User: The target is a bacterial glutathione S-transferase: MPPNLRETIEALNERIYPSLNNGVYRAGFATTQEAYEDAFAGVFAMLDELEERLGDGRKFLIDERFTEADVRLFVTLVRFDLAYYGLFKCNLRRIADDSKLSAYLARVLDIPGIRETVNIDHIKRGHYSIKTLNPTGIVPVGPEMPS

The starting design is a 94-residue minibinder: GLEEIAEELAEAGIKGIQALAAAELLMNIDQEDAEKFLKMFIEDLDENFSREDKIIITKILIKIIKENEEYFGEKGKRLIKILEEYLKELEAEQ

Structure prediction before any mutation:
């Protein structure tokens, strides 16, 4: 990997991870209203920033190049509407409501091999089996991910 | 840390997505929930992936847990034991 590309990827991951990838868990497992609202604000501030970044005609986070930064972002985005919105109370809006982020998610899903990594039932049951957050074990019927 | 895992994912392509997703969940939940999730994760691997892909995913997840021992702690040792037993079963299936 070229050194300047690696530095760019690392900078993106360091910026995104605390507020978004980890932030959804901090919101979902918060034990005080203040901690929840702080994490919640960070999640949606980062989603706003990514929506703007992806709105300039680029295909992926670094122009046309699919990198591990996209892999890490994709993991969180594809799970957001299925689990983080409901179970973790990250409910200001869905990824489906953000036109650039939802288009980005579709582009990544269309990369050969990626759709096959997404098991909606596994994602939902895995998260909703967390008994401290979902003691009844009820798994929501929706939403459905675009095919 | 996670940066080293990300580098391996870039080299292995998209096959590591399941392992990364599992690792992030396992890191953030307590041991009892983590063991329960891991057993469900293994069942879903058995239902949906080839033997070769299951081996790759399992090896990547073990590596992630080992390289993040400070965050996993004692939970990590237990999860690795479960995964290594699974890996042994997969490799014996030939």
């Amino acid at each position: 990997m070229p050194p300047n590309l690696r530095e760019t990827i690392e900078a993106l991951n360091e910026r995104i991870y605390p507020s978004l990838n980890n932030g959804v868990y901090r919101a979902g497992f918060a034990t005080t209203q203040e901690a929840y609202e702080d994490a919640f604000a960070g999640v949606f501030a980062m989603l706003d920033e990514l929506e703007e970044r992806l709105g300039d005609g680029r295909k992926f986070l670094i122009d046309e190049r699919f990198t591990e930064a996209d892999v890490r972002l994709f993991v969180t985005l594809v799970r957001f509407d299925l689990a983080y919105y409901g179970l973790f109370k990250c409910n200001l809006r869905r990824i489906a409501d953000d036109s650039k982020l939802s288009a980005y998610l579709a582009r990544v899903l269309d990369i050969p091999g990626i759709r096959e990594t997404v098991n909606i039932d596994h994602i939902k049951r895995g998260h909703y089996s967390i008994k401290t957050l979902n003691p009844t074990g009820i798994v929501p019927v929706g939403p459905e991910m675009p095919s | 840390g996670l940066e080293e895992i990300a580098e391996e994912l870039a080299e292995a392509g998209i096959k590591g997505i399941q392992a990364l997703a599992a690792a992030e969940l396992l890191m953030n939940i307590d041991q009892e929930d983590a063991e329960k999730f891991l057993k469900m994760f293994i069942e879903d691997l058995d239902e949906n992936f080839s033997r070769e892909d299951k081996i790759i995913i399992t090896k990547i997840l073990i590596k992630i847990i080992k390289e993040n021992e400070e965050y996993f702690g004692e939970k990590g040792k237990r999860l690795i034991k479960i995964l290594e037993e699974y890996l042994k079963e997969l490799e014996a299936e030939q």

How does it sit?

Reply: Mainly on its second helix. Binder I14, I17 and L20 lie against a patch including target R72, F74, I114 and T117, while Q18 hydrogen-bonds to the target T117 backbone. Binder L25 and N28 meet target Y25, and loop residue I29 meets target F29 and I130. On the binder's third helix, F37 touches target G126 and D44 forms a salt bridge with target R125. All structures and effects on binding here are computed predictions, not measurements.

User: How would I17V/A21Y/M40V change the interaction?

Reply: It is predicted to weaken it, so the start remains the working design. Binder A21 grazes target V75 and R79, M40 grazes target R125, G126 and S129, and I17 rests against target F74. The variant has no reliable placement. Tyrosine may be too bulky, but the substitutions cannot be judged separately.

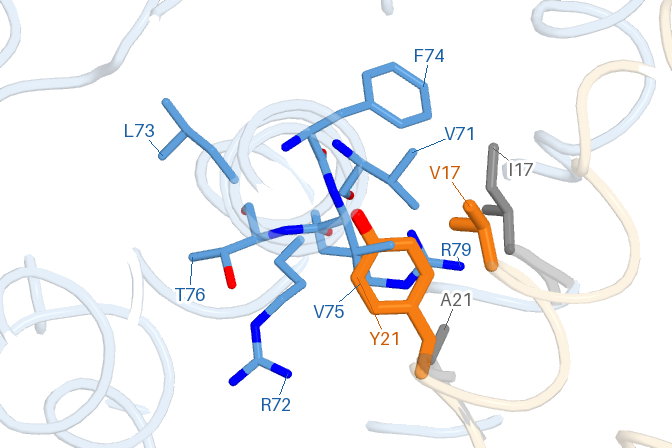
I17V and A21Y, overlaid on the earlier pose near target F74, V75 and R79, with old side chains gray, new ones orange and target residues blue. Only one of the repeated predictions is pictured each time, with dashes for its possible hydrogen bonds; some don't hold up in repeat predictions, and the text doesn't count them.

User: So if I introduce N28H/M40F, does binding go down?

Reply: No, predicted binding goes up, and both join the working design. Binder H28 keeps target Y25 and adds its neighbor F29, while F40 settles against target R125 and G126, which methionine only brushes. Rings may cover these surfaces better, though neither is tested alone. Binder E24 also gains target Y25 and D33 hydrogen-bonds to the target K131 backbone, while D44 loses its salt bridge.

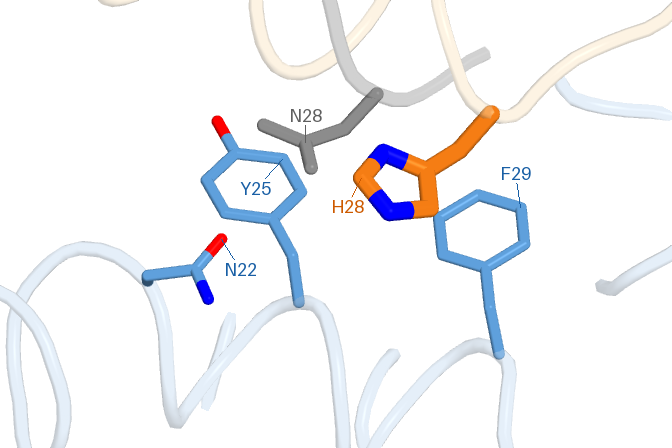
N28H beside target N22, Y25 and F29.

User: Is binding lost with A6W/H28K?

Reply: Yes, modelled binding declines sharply, and the pair is dropped. Binder A6, on the first helix, has no stable contact, whereas H28 lies against target Y25 and F29. Flexible, charged lysine may suit those rings poorly, but without a dependable pose the tryptophan could equally be responsible.

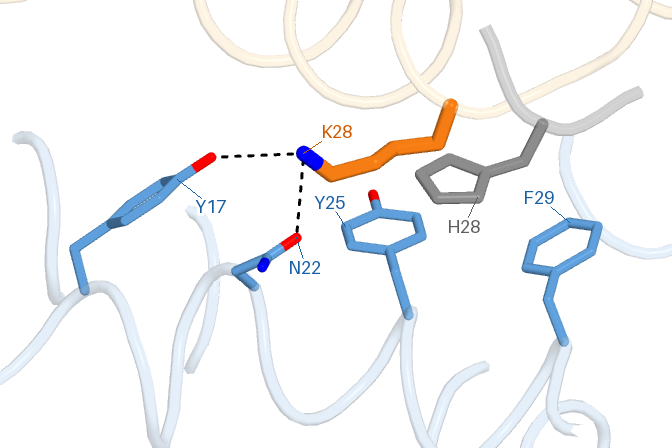
H28K near target Y25 and F29.

User: Does A21L/D44Q strengthen binding?

Reply: No, it is expected to get much weaker, so neither is kept. Binder A21 skims target Y25 and V75, and D44 leans on target H122. The variant cannot be placed with confidence. Crowding by leucine and loss of aspartate's charge are both plausible causes.

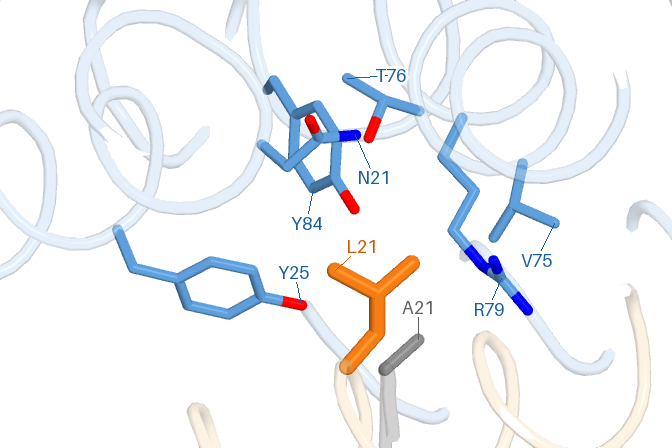
A21L near target Y25, V75 and R79.

User: Would L9A/I14E bind any differently from the working design?

Reply: Yes, more weakly in the prediction, so it is set aside. Binder position 9 has no lasting contact either way. Position 14 trades target I114 for G113 and T117, and binder E24 loses target Y25. A carboxylate may be a poor partner for the hydrophobic target I114, although L9A could also matter.

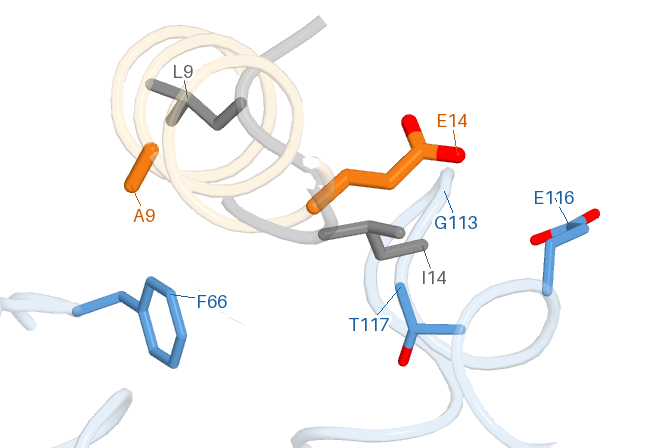
I14E and L9A near target G113 and T117, with the old binder overlaid on the new pose.

User: How would L25W change the interaction?

Reply: It is predicted to weaken it greatly, so leucine stays. Binder L25 fits against target Y25 and I130, while tryptophan yields no trustworthy pose. Its double ring is probably too large for the space.

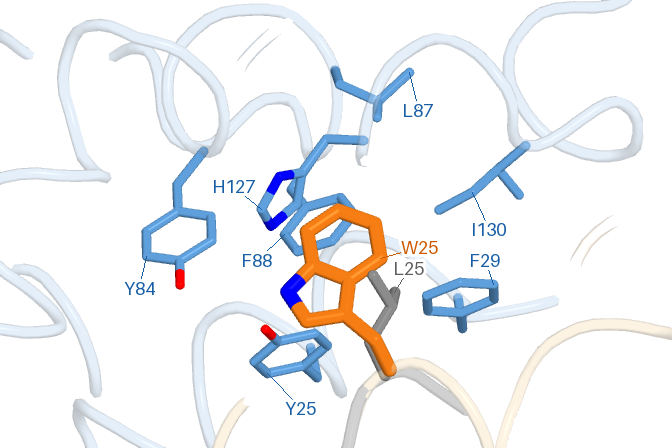
L25W, overlaid on the earlier pose near target Y25, H127 and I130.

User: If I introduce E7D/A21L, does binding go down?

Reply: Yes, computed binding drops steeply, and the working design stands. Binder E7 has no regular partner, A21 lightly touches target Y25 and V75, and no convincing complex emerges after the change. Every variant enlarging A21 fares worse, suggesting tight space, though each carries other substitutions.

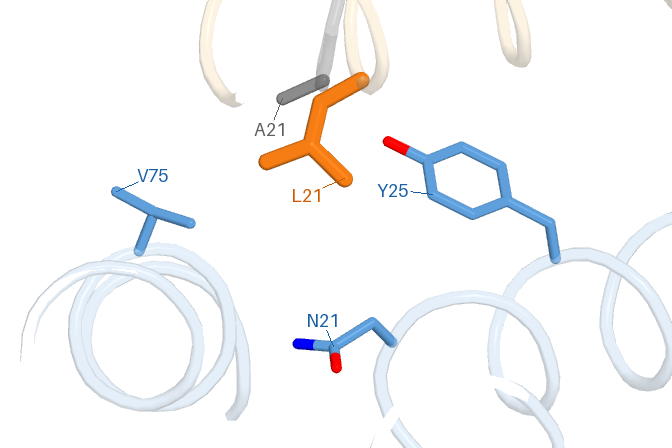
A21L beside target N21, Y25 and V75.

User: Is binding lost with L25H?

Reply: No, a gain is predicted, and H25 is carried forward. Leucine only rests against target Y25 and I130. Histidine nestles against target Y25 and H127, hydrogen-bonding to both and to the target G126 backbone. This site seems to reward a compact ring with polar atoms. Binder A21 also closes onto target V75, and E24 exchanges target Y25 for a salt bridge with target R72.

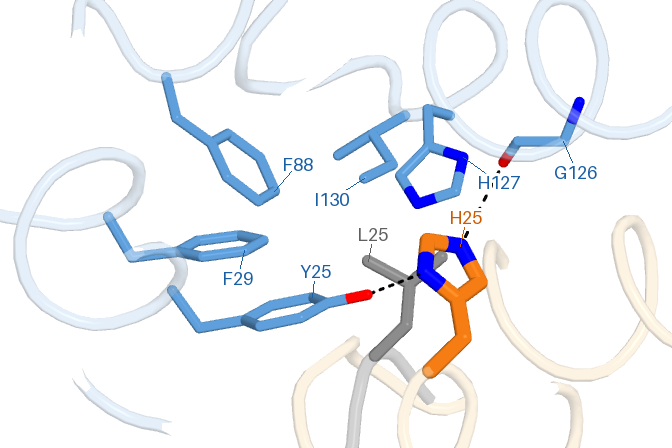
L25H among target Y25, G126, H127 and I130.

User: Does D30T strengthen binding?

Reply: No, predicted binding stays about the same, so D30 remains. Neither residue at this binder loop position holds a target contact. Binder E24 loses its salt bridge with target R72, apparently at little cost.

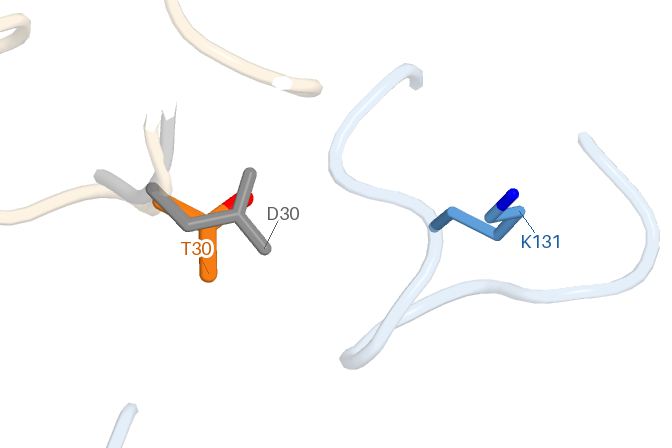
D30T near target K131.

User: Would A6E/L9I/I14P bind any differently?

Reply: Yes, it is expected to bind more strongly, and all three enter the working design. Beforehand, binder A6 and L9 touch target E68, with L9 also reaching target V71; their replacements make no consistent contact. Binder P14 keeps target G113 but loses target I114. These losses do not explain the improvement.

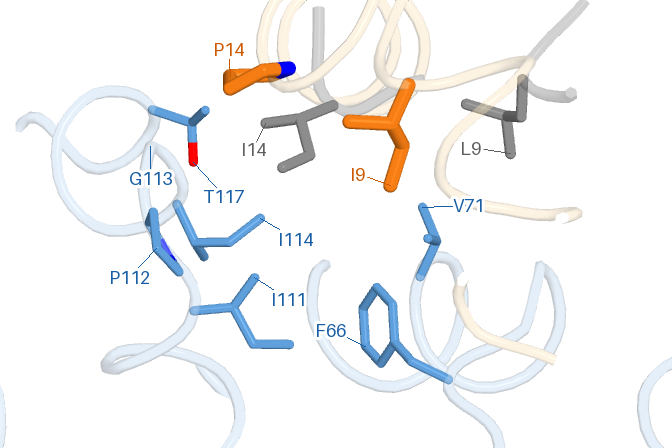
I14P and L9I near target V71, G113 and I114.

User: How would G1Q/D33Y change the interaction?

Reply: It is predicted to weaken it substantially, so both are discarded. At the binder's tip, Q1 reaches target Y17, where glycine has no partner. Binder D33 touches target I130, and tyrosine adds target S129 and K131, including a backbone hydrogen bond. The extra contacts leave the decline unexplained.

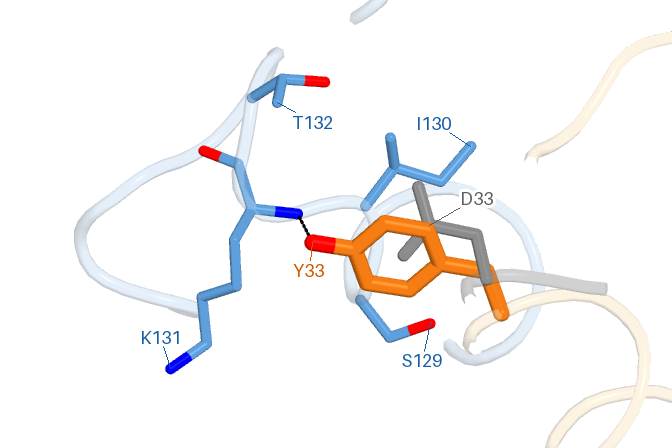
D33Y beside target S129, I130 and K131.

User: So if I introduce K15R/I17V, does binding go down?

Reply: No, modelled binding goes up, and both are kept. Binder position 15 stays off the target. I17 touches target V71 and T117, and the smaller valine adds target F74 and I114. Binder I9 now meets target E68 and V71, and P14 reaches target I114. Valine may let the helix seat more closely, though arginine could contribute, and I17V also appears in the unfavorable I17V/A21Y/M40V.

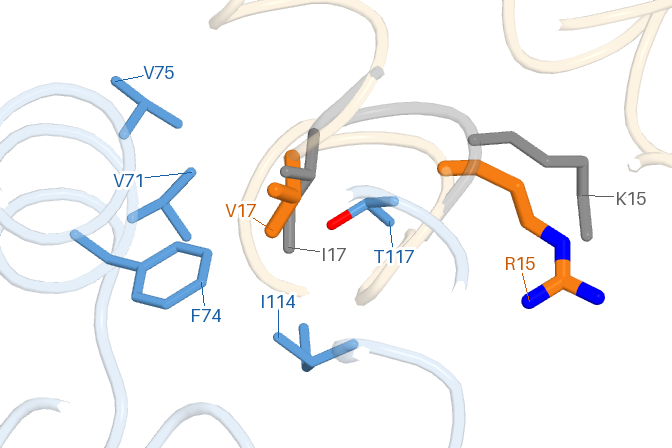
I17V and K15R with target V71, F74, I114 and T117.

User: Is binding lost with E6V/I29L/N48F?

Reply: Yes, predicted binding declines markedly, and none is adopted. In the working design, binder E6 now forms a salt bridge with target R6, despite lying near the acidic target E10 and E68. Valine retains only target E68. Binder L29 loses target F29, and position 48 goes from grazing target N119 to lying against target H122. The lost bridge or aromatic contact may matter, but neither is isolated.

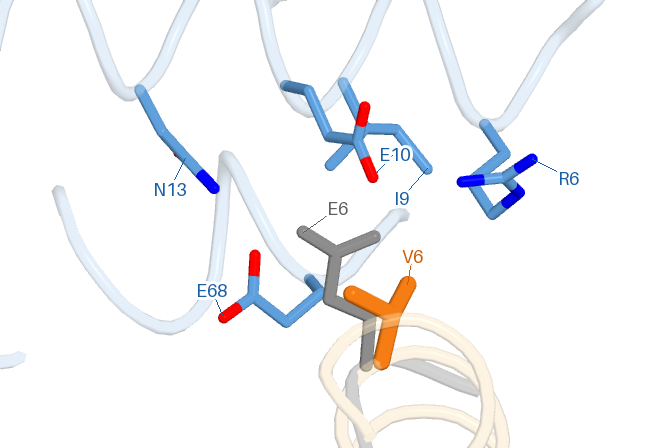
E6V near target R6, E10 and E68.

User: Does Y71E strengthen binding?

Reply: No, computed binding is about the same, so Y71 stays. This position on the binder's fourth helix has no stable target contact with either side chain, which probably explains its tolerance.

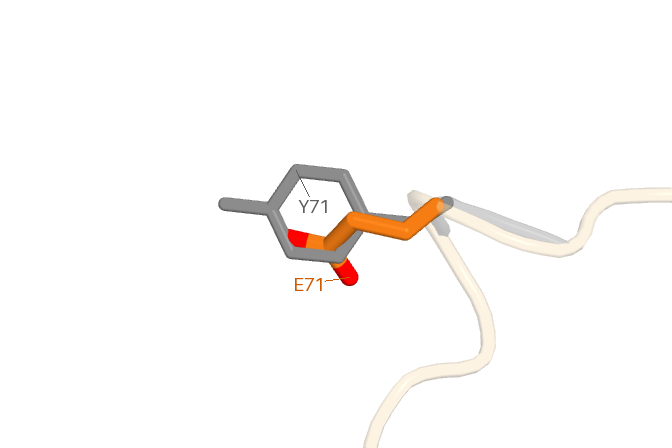
Y71E, with no target residue close enough to draw.

User: Would D33V/F49Y bind any differently from the working design?

Reply: Yes, more weakly by prediction, so neither is retained. Binder D33 rests on target I130 and loop residue F49 on target T117, and both replacements merely brush those partners. Binder I29 also loses target I130, F40 its backbone hydrogen bond with target H122, and D44 its packing against target N119. Either substitution might loosen this side of the interface.

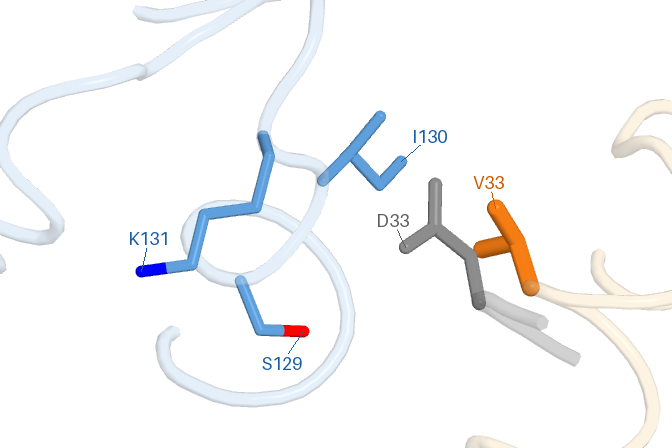
D33V near target S129, I130 and K131.

User: Which design comes out best overall?

Reply: The one carrying A6E/L9I/I14P/K15R/I17V/L25H/N28H/M40F, which has a confidently modelled interface and is predicted to bind far better than the start: GLEEIEEEIAEAGPRGVQALAAAEHLMHIDQEDAEKFLKFFIEDLDENFSREDKIIITKILIKIIKENEEYFGEKGKRLIKILEEYLKELEAEQ

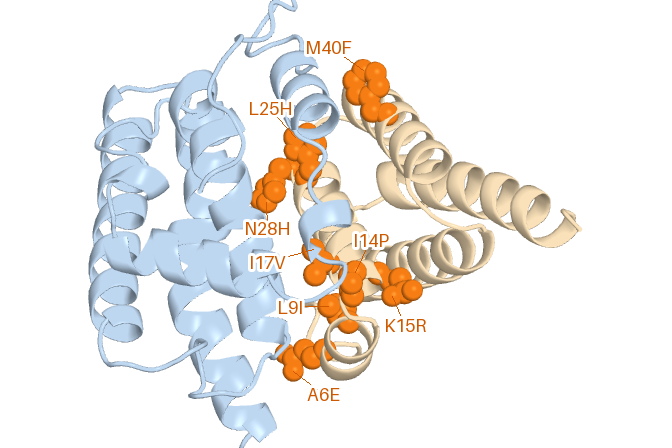
The final complex, with the target pale blue, the binder pale orange and side chains that differ from the start as orange spheres.

User: What does this target want from a binder?

Reply: The predictions favor a second helix with modest nonpolar side chains, P14, V17, L20 and A21, against target V71, F74, V75 and I114. The clearest single preference is histidine at binder position 25, hydrogen-bonding to target Y25, G126 and H127. Rings at binder positions 28 and 40 are favored as a pair, facing target Y25 and R125 respectively, with binder I29 and D33 covering target I130. Acidic binder residues E6, E24, E32 and E43 pair with target R6, R72, K131 and R125, though no bridge is shown to be essential.

The predictions argue against tryptophan at binder position 25 and, from combined substitutions only, against bulk at 21, glutamate at 14, lysine at 28, and tyrosine or valine at 33. They favor a close, chemically matched fit over simply adding contacts.